A binder for this site has to cover a hydrophobic patch on a helical surface while satisfying acidic side chains along one flank and arginines along another. The target is a putative PIN family toxin component of a toxin-antitoxin system from Chloroflexota. All structures and binding outcomes here come from computation rather than experiment.

Target sequence: MPKSNSPEQVSGPRVVIDTNLFVRGLLKGAVTTPLMQAWKGQRLSLVTSEELLAELFEVLARPKFRRYFTRADIHELSELIYERAEIIYPTTRVALCRDPKDDIFLEVAIAGQVAYLITGDDDLKADDALKAKMHIEYGFEIIGVPEFLKLLGQLEAE

Starting binder: MKKLEKELEKARKDYEKSMKKQEEIQKKAEKNRGFFPALNRFFAHQYKVIELHYELEIEEIKEKAQ

Computed backbone of the complex, before any changes:
């Protein structure tokens, strides 16, 4: 079997991370900090879109978060996203979620051909029919952070 | 008051420095990924966030000085 010298190998699984988890990670929440470290360490491949990024930056601009997110934090995040994230442009809309605002995560996951949609949203995690549909039709799992990190560790051990 | 004016001037300079830094990041992104319209919209949101932080800082300085 040929040895690989290619730097293109070794990307971790392709994932979408919901906006609220991103915000909690930037606030250095205990549950989300390991997820952000995995992204910064290239143990996963972040897939996002302009629409998701606009939502994230709209949230970060809210006055109640100003003391937690400095302009330096915005600069660092911008660099990480541009250097480390895949930005895609979904062309197909869906209407599958109870909260229509969550449909964008599915649209990006489908168009980006991701392995996981990582979310803290109990409605998405508890929707067994939606989870089965996404798995069967598009091959991705809707999953919470602790379960994803466990799977990530298992994948890396293989 | 001279104190108020100095605080407002520092805030303006910090804002200008931050905007210049973000412009440098955008130029780097364009060099590495090329130009396309969605990239411009992406950075437009980032500039808006920096501006809103500046506006809030100005309001706080003025409120404290009364």

The binder has 66 residues in two helices joined by a loop. Its first helix runs along target H75, E79 and Y82, and its second crosses target F57 toward R66 and R71. Each trial makes replacements in the parent, the best binder so far.

Trial 1 makes F35Y, which leaves predicted affinity about the same. Neither ring keeps a steady target contact from this loop position, so the added hydroxyl has no evident partner. The parent stays.

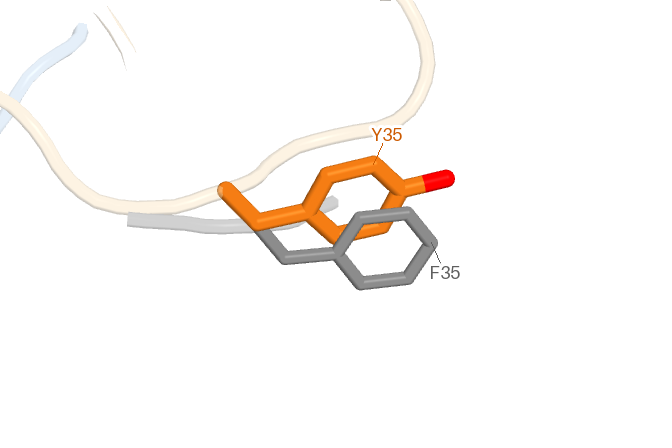
F35Y, with no target residue close enough to draw; close-ups show the old side chain in gray, the new in orange and target residues in blue. The close-ups each come from a single predicted structure, whose polar contacts are dashed; the text follows the consensus of the predictions, so the two can differ.

In trial 2, K21L is binding-neutral in the model. Leucine lies against target H75 in the first helix's track, as lysine does, suggesting that a hydrocarbon chain suffices for this contact. The parent is unchanged.

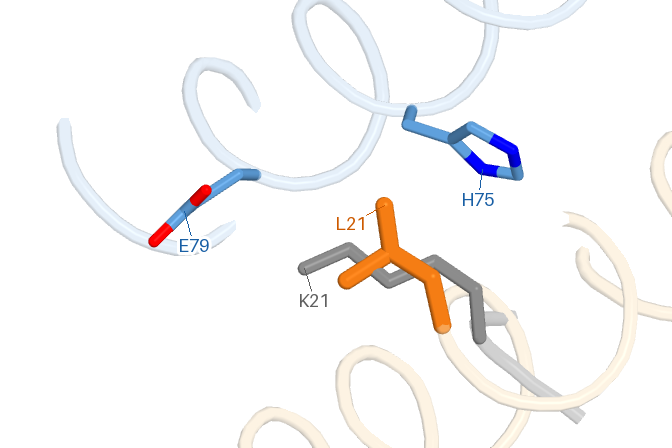
K21L beside target H75 and E79.

Given N32L in trial 3, the variant is expected to fall far short of the parent. Asparagine, late in the first helix, rests on target Y82, whereas the leucine variant has no reliable pose. This edge of the site may need a polar group.

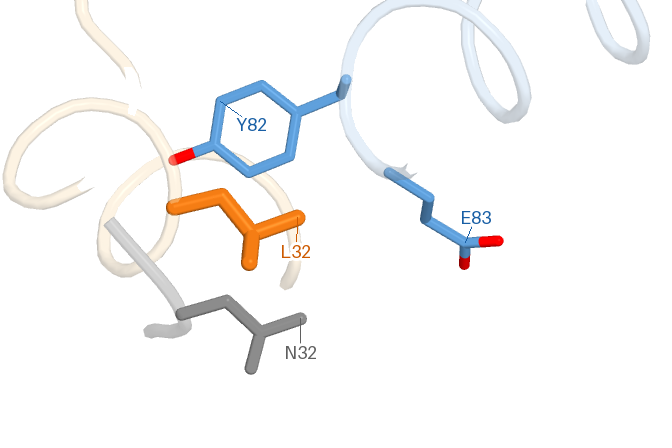
N32L overlaid on the parent's pose, with target Y82 and E83.

Trial 4 pairs R33I with Q46W and brings a large predicted affinity loss. Binder R33 hydrogen-bonds to the backbone of target Y82 and A85, while binder Q46, in the second helix, touches target F57 and hydrogen-bonds to S78. The variant cannot be placed confidently, and this trial alone cannot divide the blame.

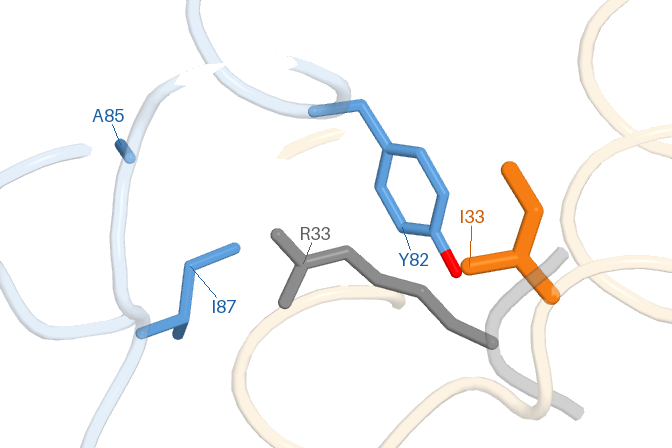
R33I overlaid on the parent's pose, with target Y82, A85 and I87.

In trial 5, H53V greatly hinders modelled binding. The histidine sits in the second helix against target R66, and no dependable pose remains with valine. A short, branched side chain may be unable to replace the ring's reach and polarity.

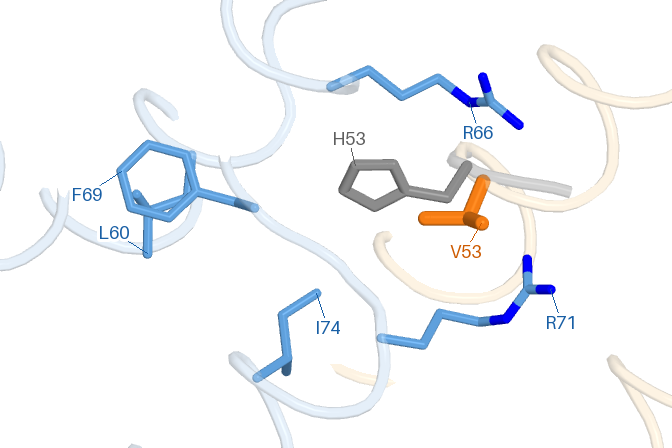
H53V overlaid on the parent's pose, with target L60, R66, F69, R71 and I74.

With K28R and E57R together, trial 6 is expected to bind far more weakly, and its pose is uncertain. In the parent, binder K28 forms a salt bridge with target E83, and binder E57 with target R71. K28R preserves charge while E57R sets a cation opposite a cation, making the latter the likelier culprit, though it is not isolated.

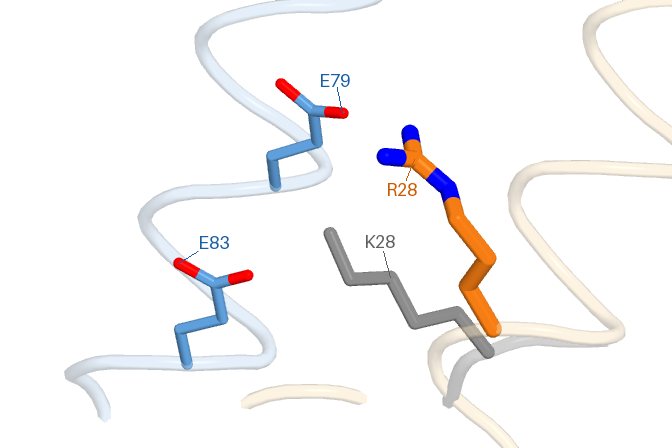
K28R overlaid on the parent's pose, with target E79 and E83.

Trial 7 makes Q46W alone, again for a large predicted loss and no settled pose. The indole is probably too bulky for the space glutamine occupies between target F57 and S78. This replacement would be enough to account for trial 4.

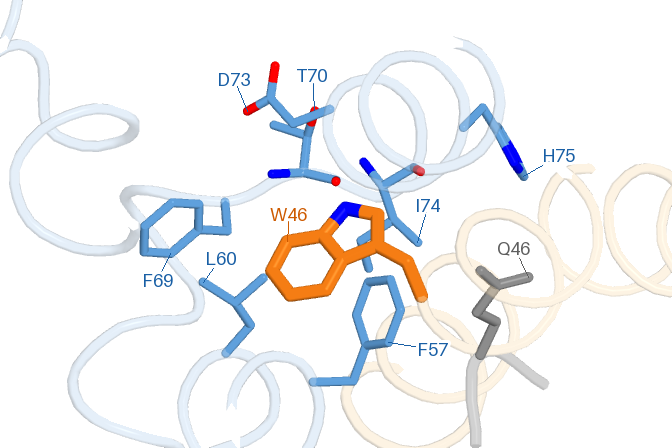
Q46W overlaid on the parent's pose, with target F57, L60, F69, T70, D73, I74 and H75.

In trial 8, K28R and N32E together help predicted binding and become part of the parent. The salt bridge from binder position 28 moves from target E83 to E79. Binder E32 keeps the packing on target Y82 and adds a hydrogen bond to it, which leucine's side chain could not offer. Binder H45 also gains contact with target F57. Neither replacement can be credited separately.

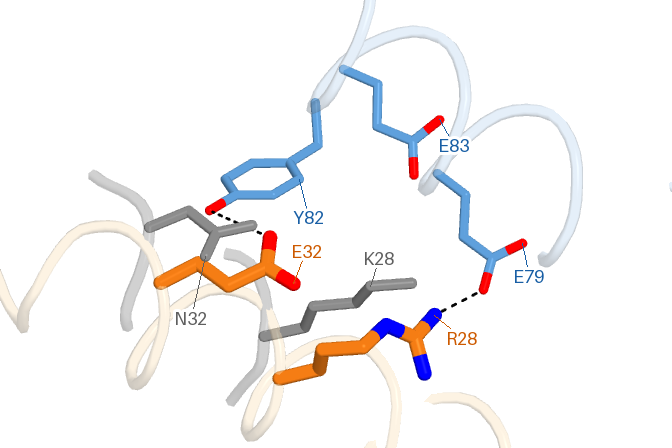
K28R and N32E with target E79, Y82 and E83.

Given A29S in trial 9, the variant is expected to trail the new parent by a wide margin. Alanine in the first helix packs against target Y82, and serine yields no trustworthy pose. A snug, nonpolar contact may leave a hydroxyl poorly solvated.

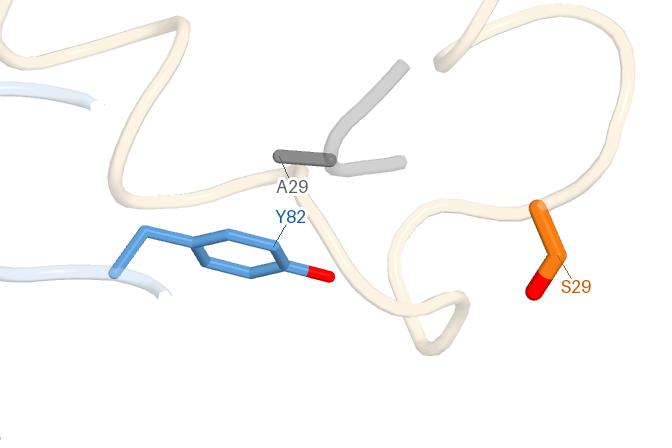
A29S overlaid on the parent's pose, with target Y82.

Trial 10 makes Q46A, a predicted affinity gain that is carried forward. In this parent, glutamine lies against target F57, I74 and S78. Alanine keeps only the F57 contact, while binder I25 gains contact with target S78. Taken with the tryptophan result, this suggests a cramped position where less bulk lets the helices seat better.

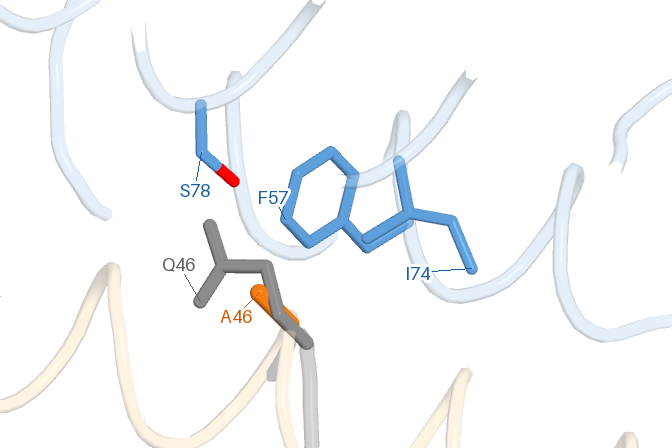
Q46A with target F57, I74 and S78.

In trial 11, S18A sharply hinders computed binding and leaves the pose unresolved. This first-helix serine touches target R71 and hydrogen-bonds to H75. Alanine lacks only the hydroxyl, so that hydrogen bond is probably an important anchor.

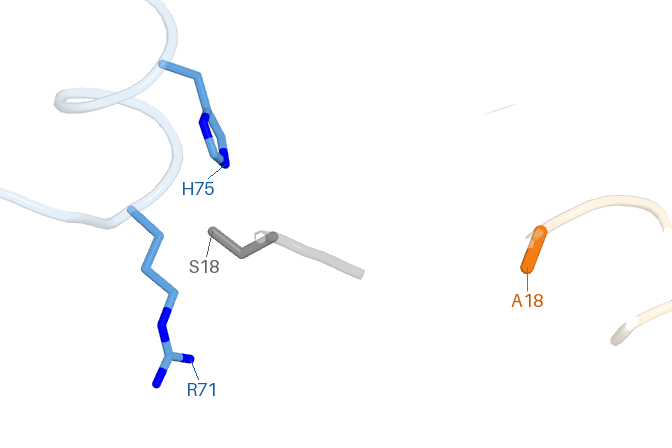
S18A overlaid on the parent's pose, with target R71 and H75.

With H53G, trial 12 is expected to fall far below the parent, with no convincing pose. Glycine removes the side chain that lies on target R66 and may also loosen the helix. Since valine fares badly too, the histidine ring itself seems to matter.

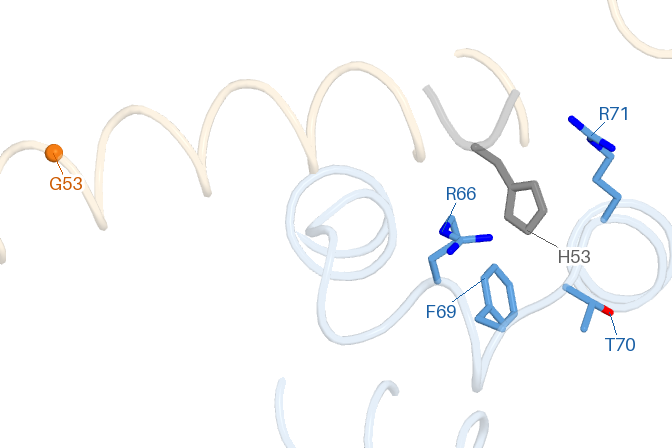
H53G overlaid on the parent's pose, with target R66, F69, T70 and R71.

Trial 13 makes R33I alone, giving a predicted gain and a new parent. Arginine packs on target Y82 and hydrogen-bonds to its backbone, whereas isoleucine only grazes target K3 and Y82. Binder I25 also loses its contact with target S78. These contacts do not explain the improvement, but the arginine is evidently dispensable in this background.

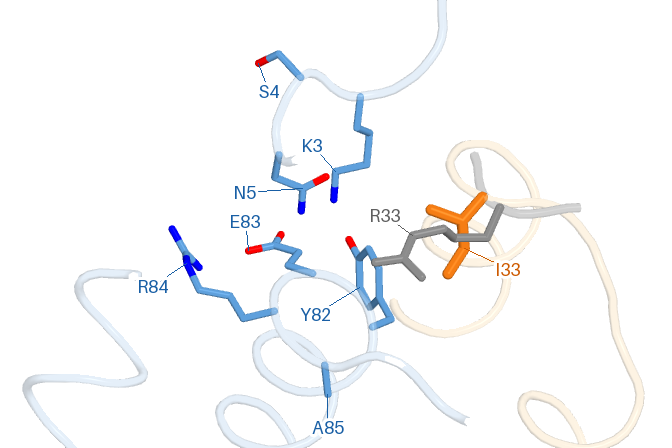
R33I with target K3, S4, N5, Y82, E83, R84 and A85.

In trial 14, A29R with L56G strongly hinders predicted binding. Binder R29 stays on target Y82 and adds salt bridges to E79 and E83, and binder H53 gains a hydrogen bond to the backbone of target F69. However, binder I25 leaves target Y82, and glycine gives up L56's packing on target P63 and R66, merely brushing the latter. The new polar contacts apparently do not compensate, and either replacement could be responsible.

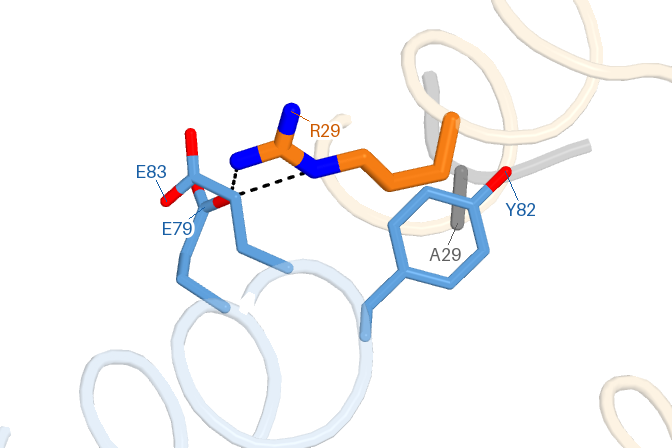
A29R with target E79, Y82 and E83.

Given K21R in trial 15, the variant is expected to bind more weakly than the parent. Arginine lies on target H75, just as lysine and leucine do, so the contacts leave the loss unexplained.

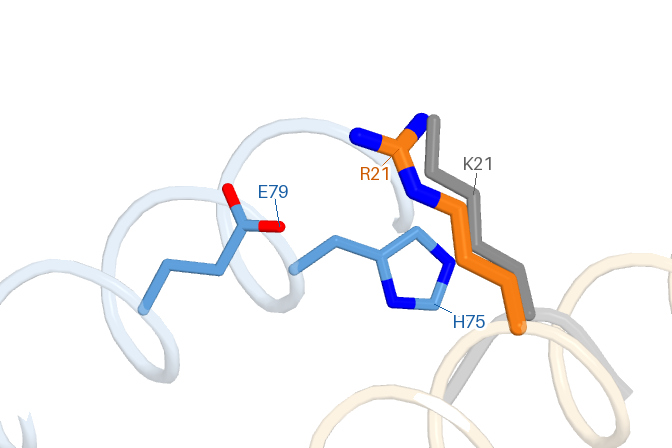
K21R beside target H75 and E79.

Trial 16 combines I33K and L39K, for a large predicted loss and no reliable pose. Binder I33 makes only glancing contact in the parent, and L39, early in the second helix, makes no steady contact. Lysines here may bring charge too near the hydrophobic patch or disturb the binder's turn, but their effects cannot be separated.

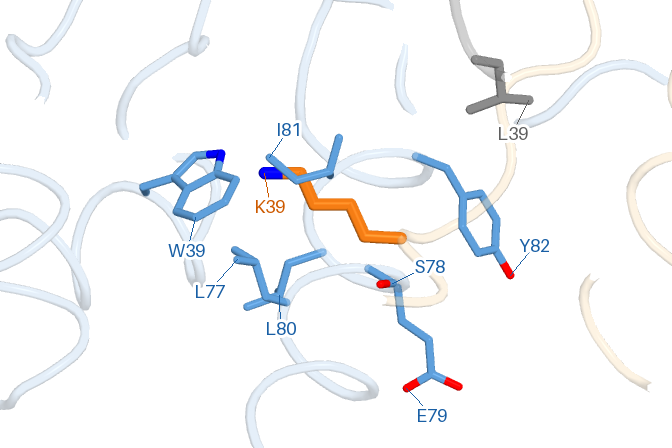
L39K overlaid on the parent's pose, with target W39, L77, S78, E79, L80, I81 and Y82.

In trial 17, R28L greatly weakens modelled binding. The salt bridge to target E79 gives way to a faint touch on Y82, and binder H45 loses a hydrogen bond to target E50. Lysine and arginine each find a glutamate from this position, so positive charge appears to be what it needs.

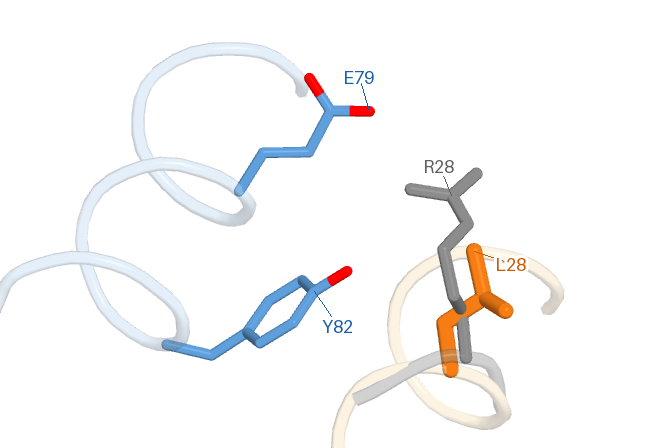
R28L with target E79 and Y82.

With A29K, trial 18 is expected to fall far short of the parent and cannot be posed with confidence. A long, charged chain replaces the methyl group against target Y82. Alongside the serine and arginine variants, this suggests that the position prefers something small and nonpolar.

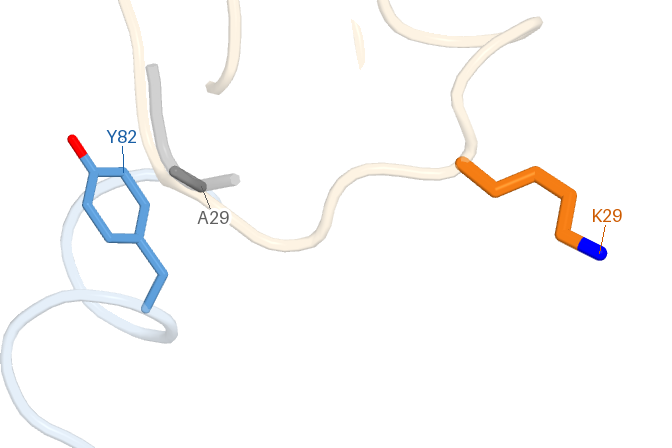
A29K overlaid on the parent's pose, with target Y82.

Trial 19 makes F42L, a predicted gain that is kept. In the second helix, phenylalanine packs on target L53, F57, S78 and I81, while leucine retains F57 and I81 and reaches Y82. Binder H45 takes up target L53, binder A38 meets target I87, and binder E32 regains its hydrogen bond to target Y82. Binder I25, A46 and I50 lose contact with target Y82, F57 and R71, respectively. The smaller side chain seems to allow a better overall fit.

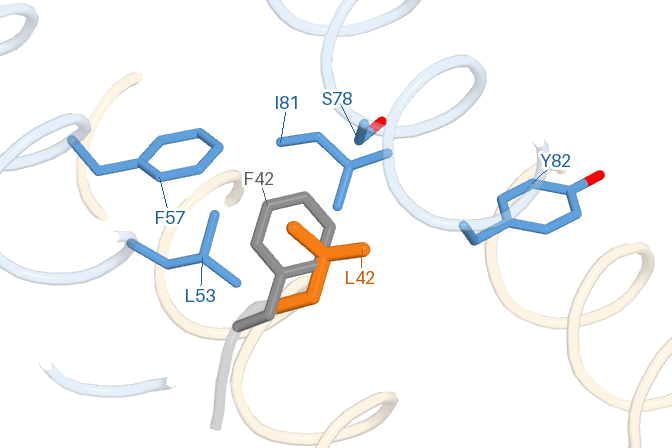
F42L with target L53, F57, S78, I81 and Y82.

The best design carries K28R, N32E, R33I, F42L and Q46A. It is predicted to bind far better than the starting binder, with a confidently modelled interface.

Final binder: MKKLEKELEKARKDYEKSMKKQEEIQKRAEKEIGFFPALNRLFAHAYKVIELHYELEIEEIKEKAQ

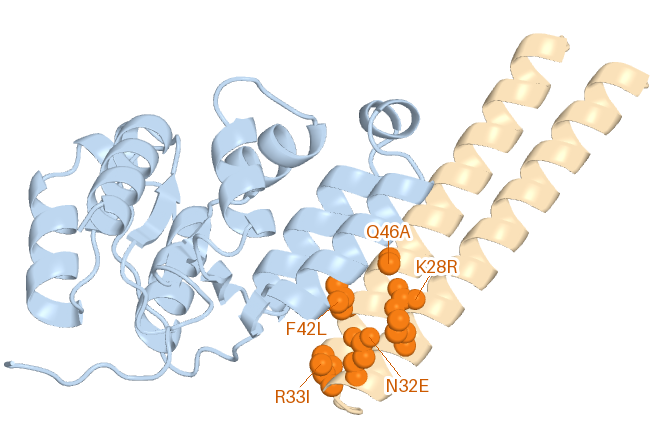
The final complex, with the target pale blue, the binder pale orange and side chains that differ from the start as orange spheres.

Over the hydrophobic patch around target F57, I74 and I81, the predictions favor modest nonpolar side chains: leucine at binder position 42 and alanine at 46, with V49 and H45 packing alongside. Target Y82 is best met by alanine at 29 and a polar partner at 32, with isoleucine preferred to arginine at 33. Glutamate at 32 is supported only together with K28R, and it sits close to the like charge of target E83.

Around that core, the predictions favor a serine hydroxyl at binder position 18 for target H75, a cation at 28 for target E79 and histidine at 53 against target R66. Binder R41 pairs with target E50, binder E57 and E60 pair with target R71 and R66, and binder L56 covers target P63, although none is tested alone. The models argue against bulk at 46, polar or long side chains at 29, leucine at 28 or 32, arginine at 21, valine or glycine at 53, and probably charge reversal at 57.